The target is an RNA polymerase sigma-70 region 4 domain-containing protein from Lactobacillaceae, or possibly one domain of it.

Target sequence: MMPNLTYRERMTIQLLRNKRAGLQPSTQQAIANKFGLSKMYVSSIVAEKQHGKKSDEWRKKFVAYAGME

The starting design is a 92-residue minibinder: SSEEVVDVMLSLTPEELIMVYERGAEIFPEPAERFEPYRESMPPDELLALLDIHIRLAIDNSNLSPKRKEEKKRKLTTLIKKLAEEAKKASQ

Folding the sequences together gives this model.
């Protein structure tokens, strides 16, 4: 059904699904609050503007918290 | 912002979402082309969300200054709100 979506696209869909269901996180701000990060930094990580070992680890944590997959 | 777009989409019926998507696809045919194969199988709110993010990606990848990129993103949010209001009026 769903083709190969980028990380940003998948996260966007998951946050939309969470919001529809009344679940957290439903926004990138909620992700930022969970991990004590700025919204700007979370946004840059989700958009894959940040590269490297640390940002890769953050993306995995965001996947787990958002319930992706 | 993308969050404002999500709030707008959740305020719409599936019929209204399809109307907004079709108008957006007319305005931005290149981003819409990517998602056309899934049109029948994807929930319309998810389809519109993907169109939105793809357009924003195209803005980010452009040669525009950071200021002009942000301006275009704000205009996109305004456009989506306008199309949503038009769809609501059309569906009565």
């Amino acid at each position: 059904m769903m083709p190969n979506l980028t990380y940003r696209e998948r996260m966007t869909i998951q946050l939309l699904r969470n919001k529809r269901a009344g679940l957290q996180p439903s926004t990138q701000q909620a992700i930022a609050n969970k991990f004590g990060l700025s919204k700007m930094y979370v946004s840059s990580i989700v958009a894959e503007k940040q590269h490297g070992k640390k940002s890769d680890e953050w993306r995995k944590k965001f996947v787990a918290y958002a319930g992706m997959e | 912002s993308s969050e404002e777009v999500v709030d707008v989409m959740l305020s719409l019926t599936p019929e209204e979402l399809i109307m907004v998507y079709e108008r957006g696809a007319e305005i931005f045919p290149e981003p819409a082309e990517r998602f056309e194969p899934y049109r029948e199988s994807m929930p319309p709110d998810e389809l519109l969300a993907l169109l939105d993010i793809h357009i924003r990606l195209a803005i980010d990848n452009s040669n525009l200054s950071p200021k002009r990129k942000e301006e275009k993103k704000r205009k996109l949010t305004t456009l989506i709100k306008k199309l949503a209001e038009e769809a609501k009026k059309a569906s009565q």

The site centers on a helical stretch of the target, where nonpolar I13 and L16 lie among charged R8, E9, R17, K19 and R20, with loops on either side. All structures here are computed models, and the binding outcomes are predicted from them rather than measured.

Trial 1 makes the replacement L50W in the binder's fourth helix, and predicted affinity is far lower. Leucine rests against target L5, E9 and I13, whereas the tryptophan variant cannot be placed reliably. The large ring probably does not fit there.

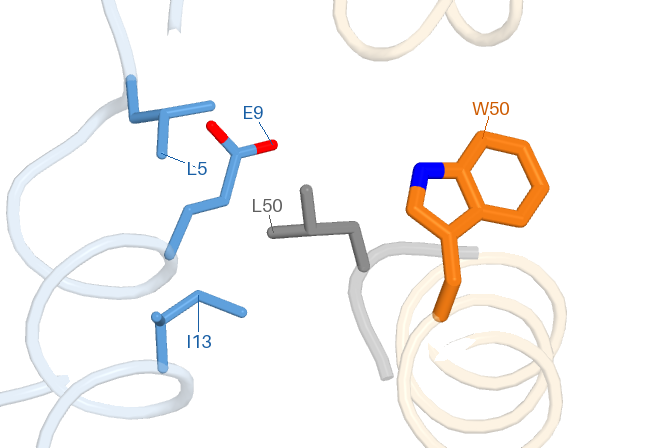
L50W overlaid on the earlier pose near target L5, E9 and I13, with the old side chain gray, the new one orange and target residues blue. Dashes in these pictures mark polar contacts in a single prediction; the discussion ignores those that don't recur across predictions.

In trial 2, R34K in the third helix leaves predicted affinity about the same. Arginine forms a salt bridge with target E9 and a hydrogen bond to the backbone of target N4. Lysine only grazes N4, so those bonds appear dispensable.

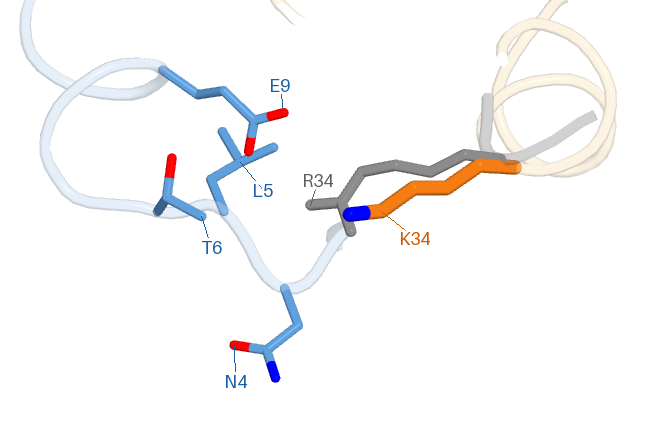
R34K beside target N4, L5, T6 and E9.

Trial 3, K89E in the fifth helix, comes out level in the prediction. Neither side chain keeps in contact with the target, which probably explains why reversing the charge matters so little.

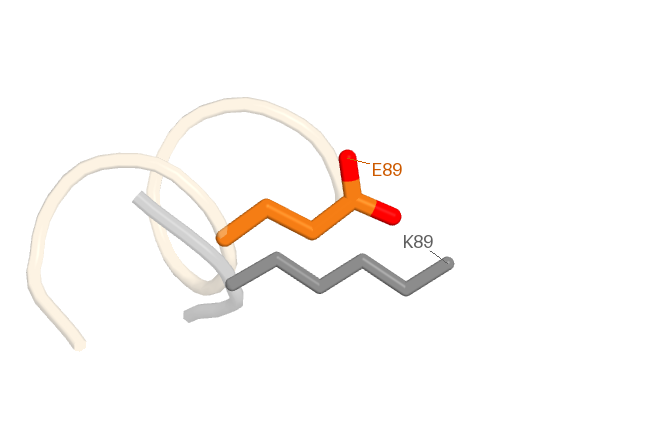
K89E, with no target residue near enough to draw.

Trial 4, E46G in the fourth helix, is predicted to impair binding severely. Glutamate lies against target I13 and forms salt bridges with target R17 and R20; with glycine, the model settles on no dependable arrangement. Glycine has no side chain to make these contacts and may also loosen the helix.

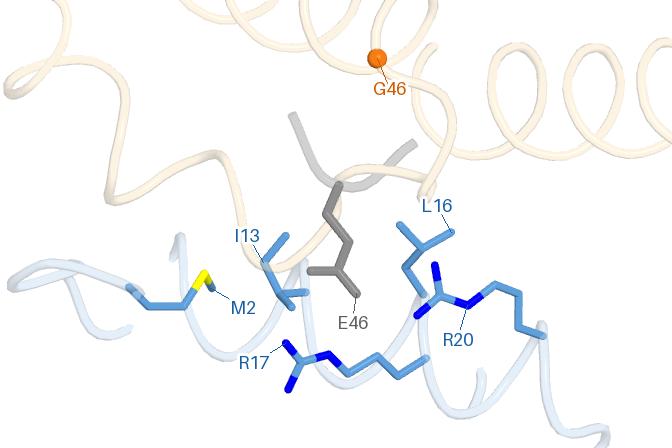
E46G overlaid on the earlier pose near target I13, L16, R17 and R20.

With D7E in the first helix, trial 5 shows no real change in predicted affinity. Aspartate pairs with target K19, while the longer glutamate finds no lasting partner. That salt bridge seems to contribute little.

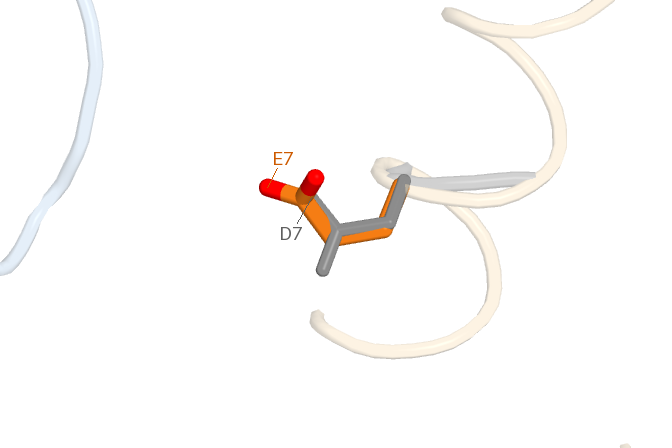
D7E, with the old binder overlaid on the new pose and no target residue near enough to draw.

Trial 6, R34T, is neither favored nor disfavored by the calculation. The short threonine loses arginine's bonds to target N4 and E9. As with lysine, a contact can look convincing in a model and still be removed at little predicted cost.

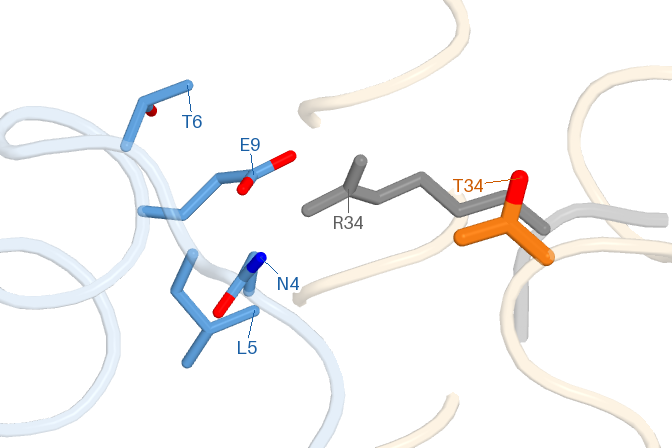
R34T beside target N4, L5, T6 and E9.

Trial 7 introduces L50S, and predicted affinity decreases sharply. The variant has no trustworthy placement, and a small polar serine is unlikely to replace leucine's packing against target L5, E9 and I13. Taken with tryptophan, this suggests a need for a medium-sized nonpolar side chain.

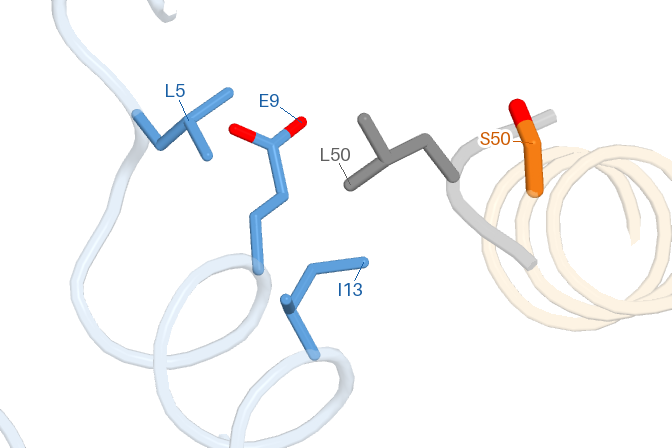
L50S overlaid on the earlier pose near target L5, E9 and I13.

Trial 8 combines S41I+D45E, in a loop and the fourth helix, and predicted binding holds steady. Isoleucine gives up serine's contact with target M1. Glutamate does what aspartate does, touching target L16 and R20 and pairing with the latter's charge. The starting design is still the running best.

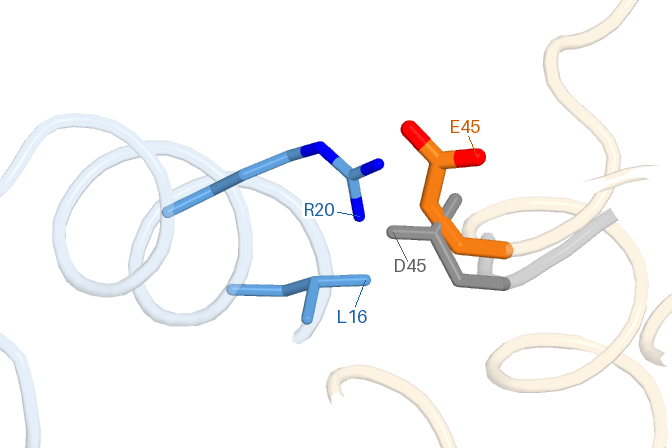
D45E beside target L16 and R20.

In trial 9, I53L in the fourth helix, predicted affinity increases greatly. Isoleucine touches only target R8, while leucine lies against both R8 and E9. The two are the same size, but leucine branches farther from the backbone, which may fit this surface better and generally suits helices. The variant becomes the running best.

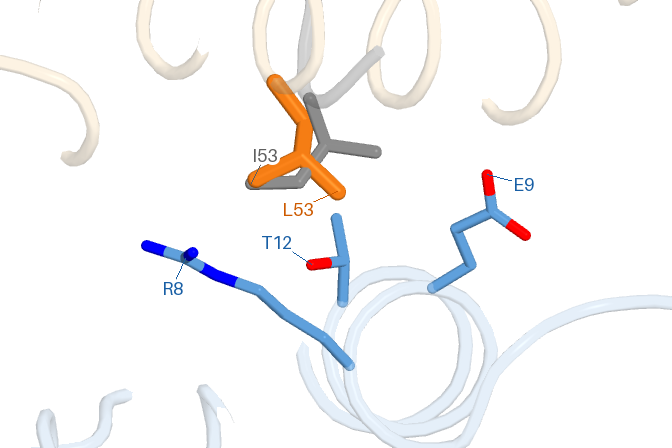
I53L beside target R8, E9 and T12.

Trial 10, E46W+L50V, comes out far behind in the prediction. In the running best, binder E46 pairs with target arginines and binder L50 sits against target E9, T12 and I13; the variant cannot be positioned with confidence. Lost charge, added bulk or valine's shorter reach could each be responsible.

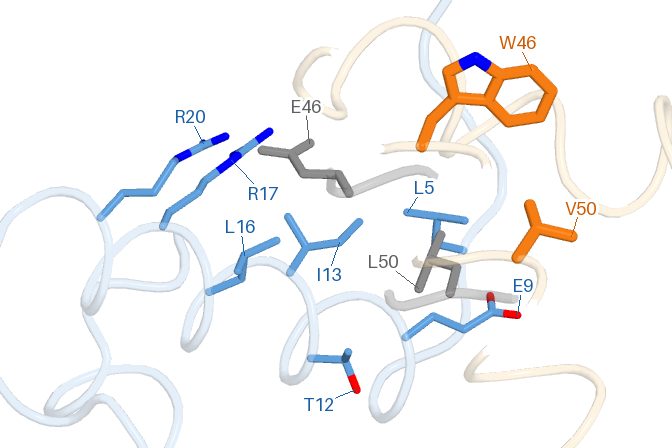
E46W+L50V overlaid on the earlier pose near target E9, T12, I13, R17 and R20.

Trial 11 tries D7N, with predicted affinity essentially unchanged. The salt bridge to target K19 becomes a hydrogen bond from the neutral asparagine, again suggesting that a charge pair is optional here.

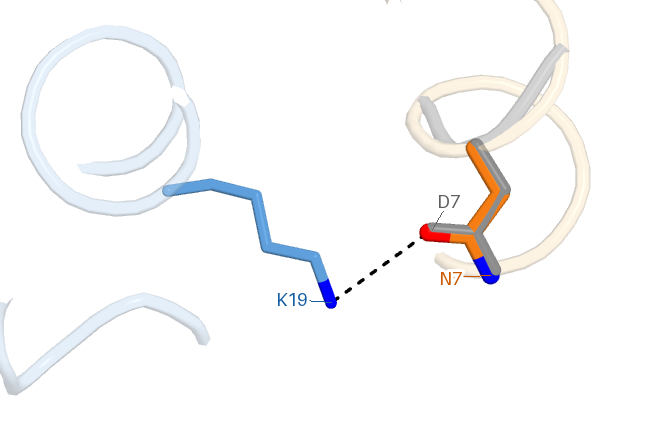
D7N beside target K19.

Trial 12, E3Y+D45A in the first and fourth helices, roughly ties with the running best in the calculation. Tyrosine keeps glutamate's contact with target T27, while alanine only brushes target L16 and R20. Both binder positions 45 and 46 lose their salt bridges to R20, so pairing with that arginine appears unnecessary.

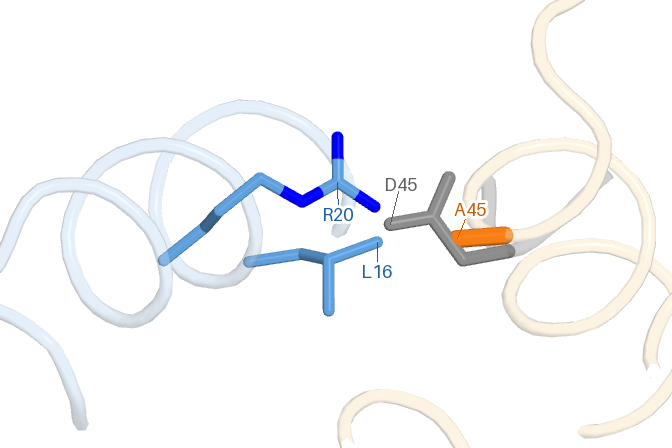
D45A beside target L16 and R20.

Trial 13, L57Q in the fourth helix, is strongly disfavored by the calculation. Leucine leans on target R8, but glutamine holds no steady contact. The binder's first helix also loses contacts with target L16, K19 and T27, so releasing R8 may unsettle the wider interface.

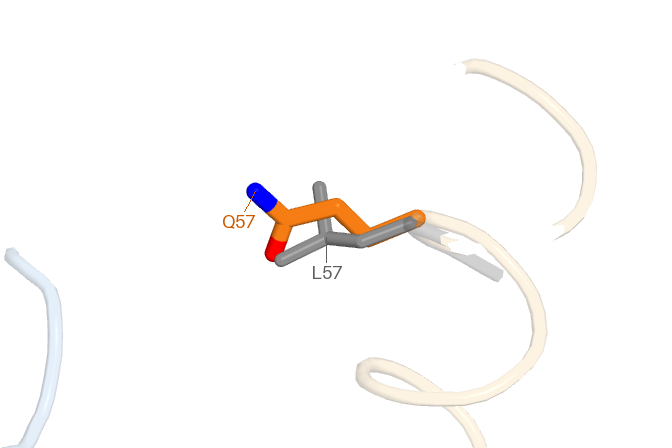
L57Q, with the old binder overlaid on the new pose and no target residue near enough to draw.

In trial 14, E3R makes no appreciable difference to predicted binding. Glutamate rests on target T27 and arginine scarcely reaches it, suggesting that this edge of the interface is indifferent to charge.

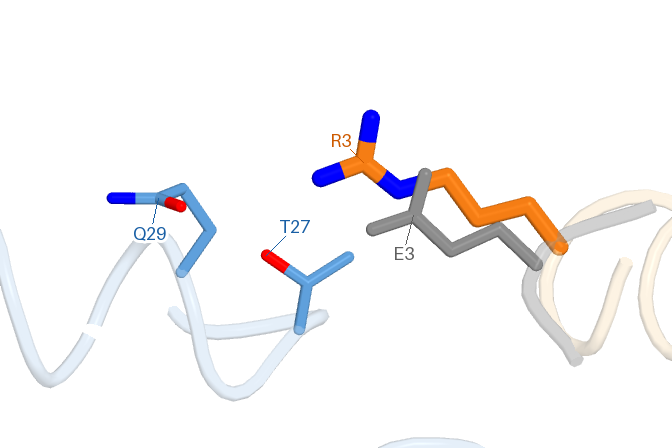
E3R beside target T27 and Q29.

Trial 15, I18R+L57E, is predicted to improve binding. Position 18, in the binder's second helix, has no steady target contact before or after. Glutamate at 57 keeps the packing against target R8 and adds a salt bridge to it, which neutral glutamine cannot form. That is a plausible source of the gain, although neither replacement is tested alone. Both enter the running best, despite the loss of contacts from binder E3 to target T27 and from binder L10 to target L16.

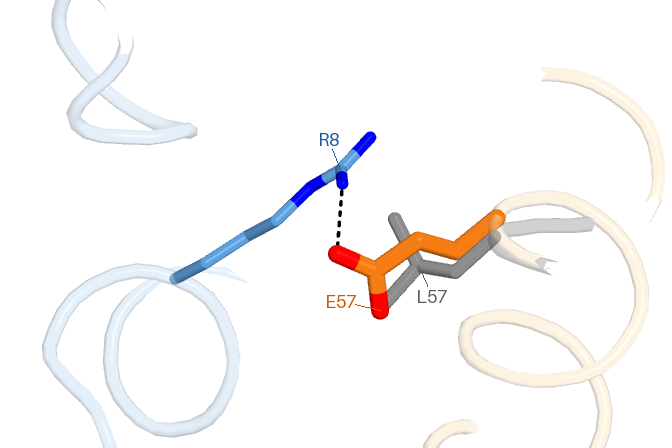
L57E beside target R8.

Trial 16 makes L53H, and predicted affinity is much lower. Histidine still touches target R8 but lacks leucine's contact with target E9, as isoleucine does. A flat, polar ring seems a poor match for this spot.

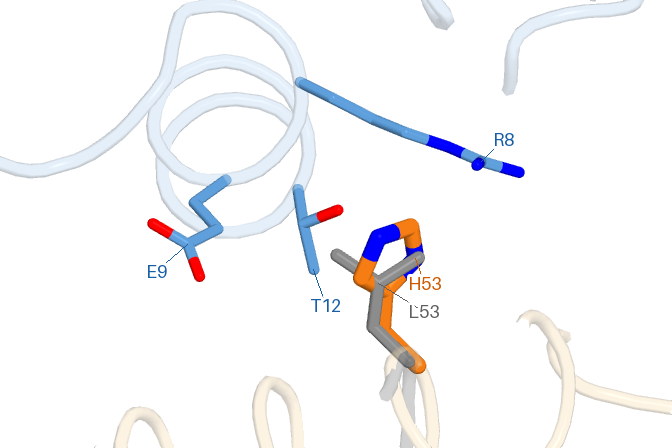
L53H beside target R8, E9 and T12.

Trial 17, Y38F in a binder loop, comes out about even in the prediction. Both rings lie against target P3, so the tyrosine hydroxyl apparently adds little.

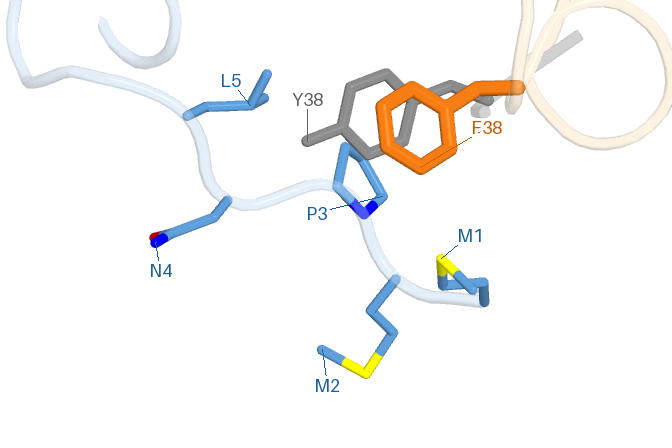
Y38F beside target M1, M2, P3, N4 and L5.

With M9I in the first helix, trial 18 comes out ahead in the prediction. Methionine presses against target L16, whereas isoleucine only skims target L16 and R20, so its own contacts do not explain the gain. The effect may be indirect, since binder E3 regains target T27 and binder L10 regains target L16. The replacement is kept.

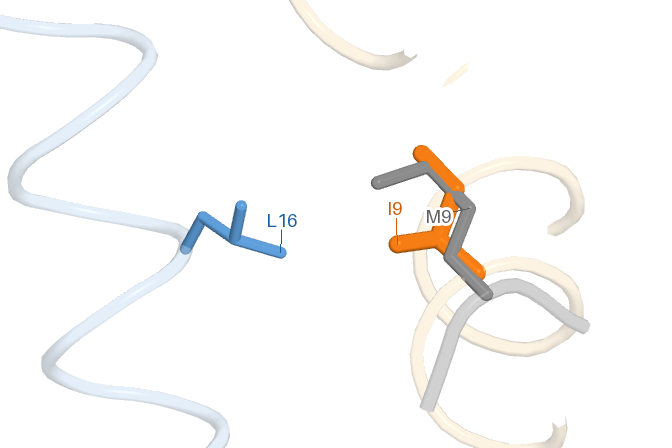
M9I beside target L16.

The best design overall carries M9I+I18R+I53L+L57E. Its predicted affinity is far higher than that of the start, and its interface is modeled with confidence.

Final sequence: SSEEVVDVILSLTPEELRMVYERGAEIFPEPAERFEPYRESMPPDELLALLDLHIREAIDNSNLSPKRKEEKKRKLTTLIKKLAEEAKKASQ

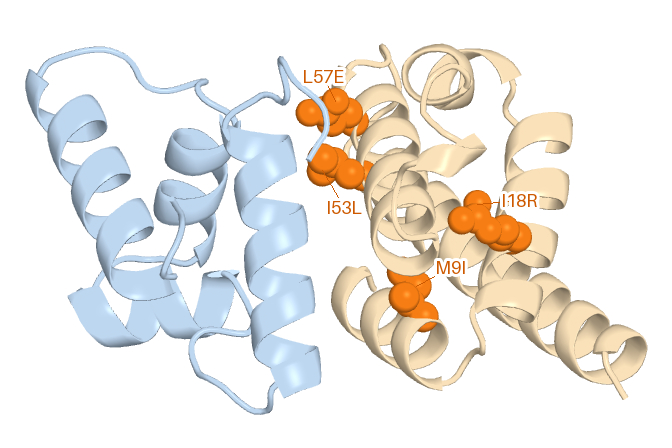
The whole final complex, with the target pale blue, the binder pale orange and side chains that differ from the start as orange spheres.

The predictions favor a binder whose fourth helix carries the interface. They prefer leucine at 50, against target E9, T12 and I13, and leucine at 53, spanning target R8 and E9. Glutamates flank this nonpolar pair, each combining packing with a salt bridge: binder E46 with target I13 and R17, and binder E57 with target R8, though the benefit of E57 is seen only alongside binder R18. In the first helix, isoleucine is favored over methionine at 9, with neighboring L10 lying against target L16, K19 and R20.

Binder positions 3, 7, 34, 38, 41, 45 and 89 tolerate the replacements tried, even where a salt bridge is lost. The choices to avoid, according to the predictions, are glycine at 46, a much larger or a small polar side chain at 50, tryptophan at 46 together with valine at 50, isoleucine or histidine at 53, and a residue at 57 that lets go of target R8, as glutamine does.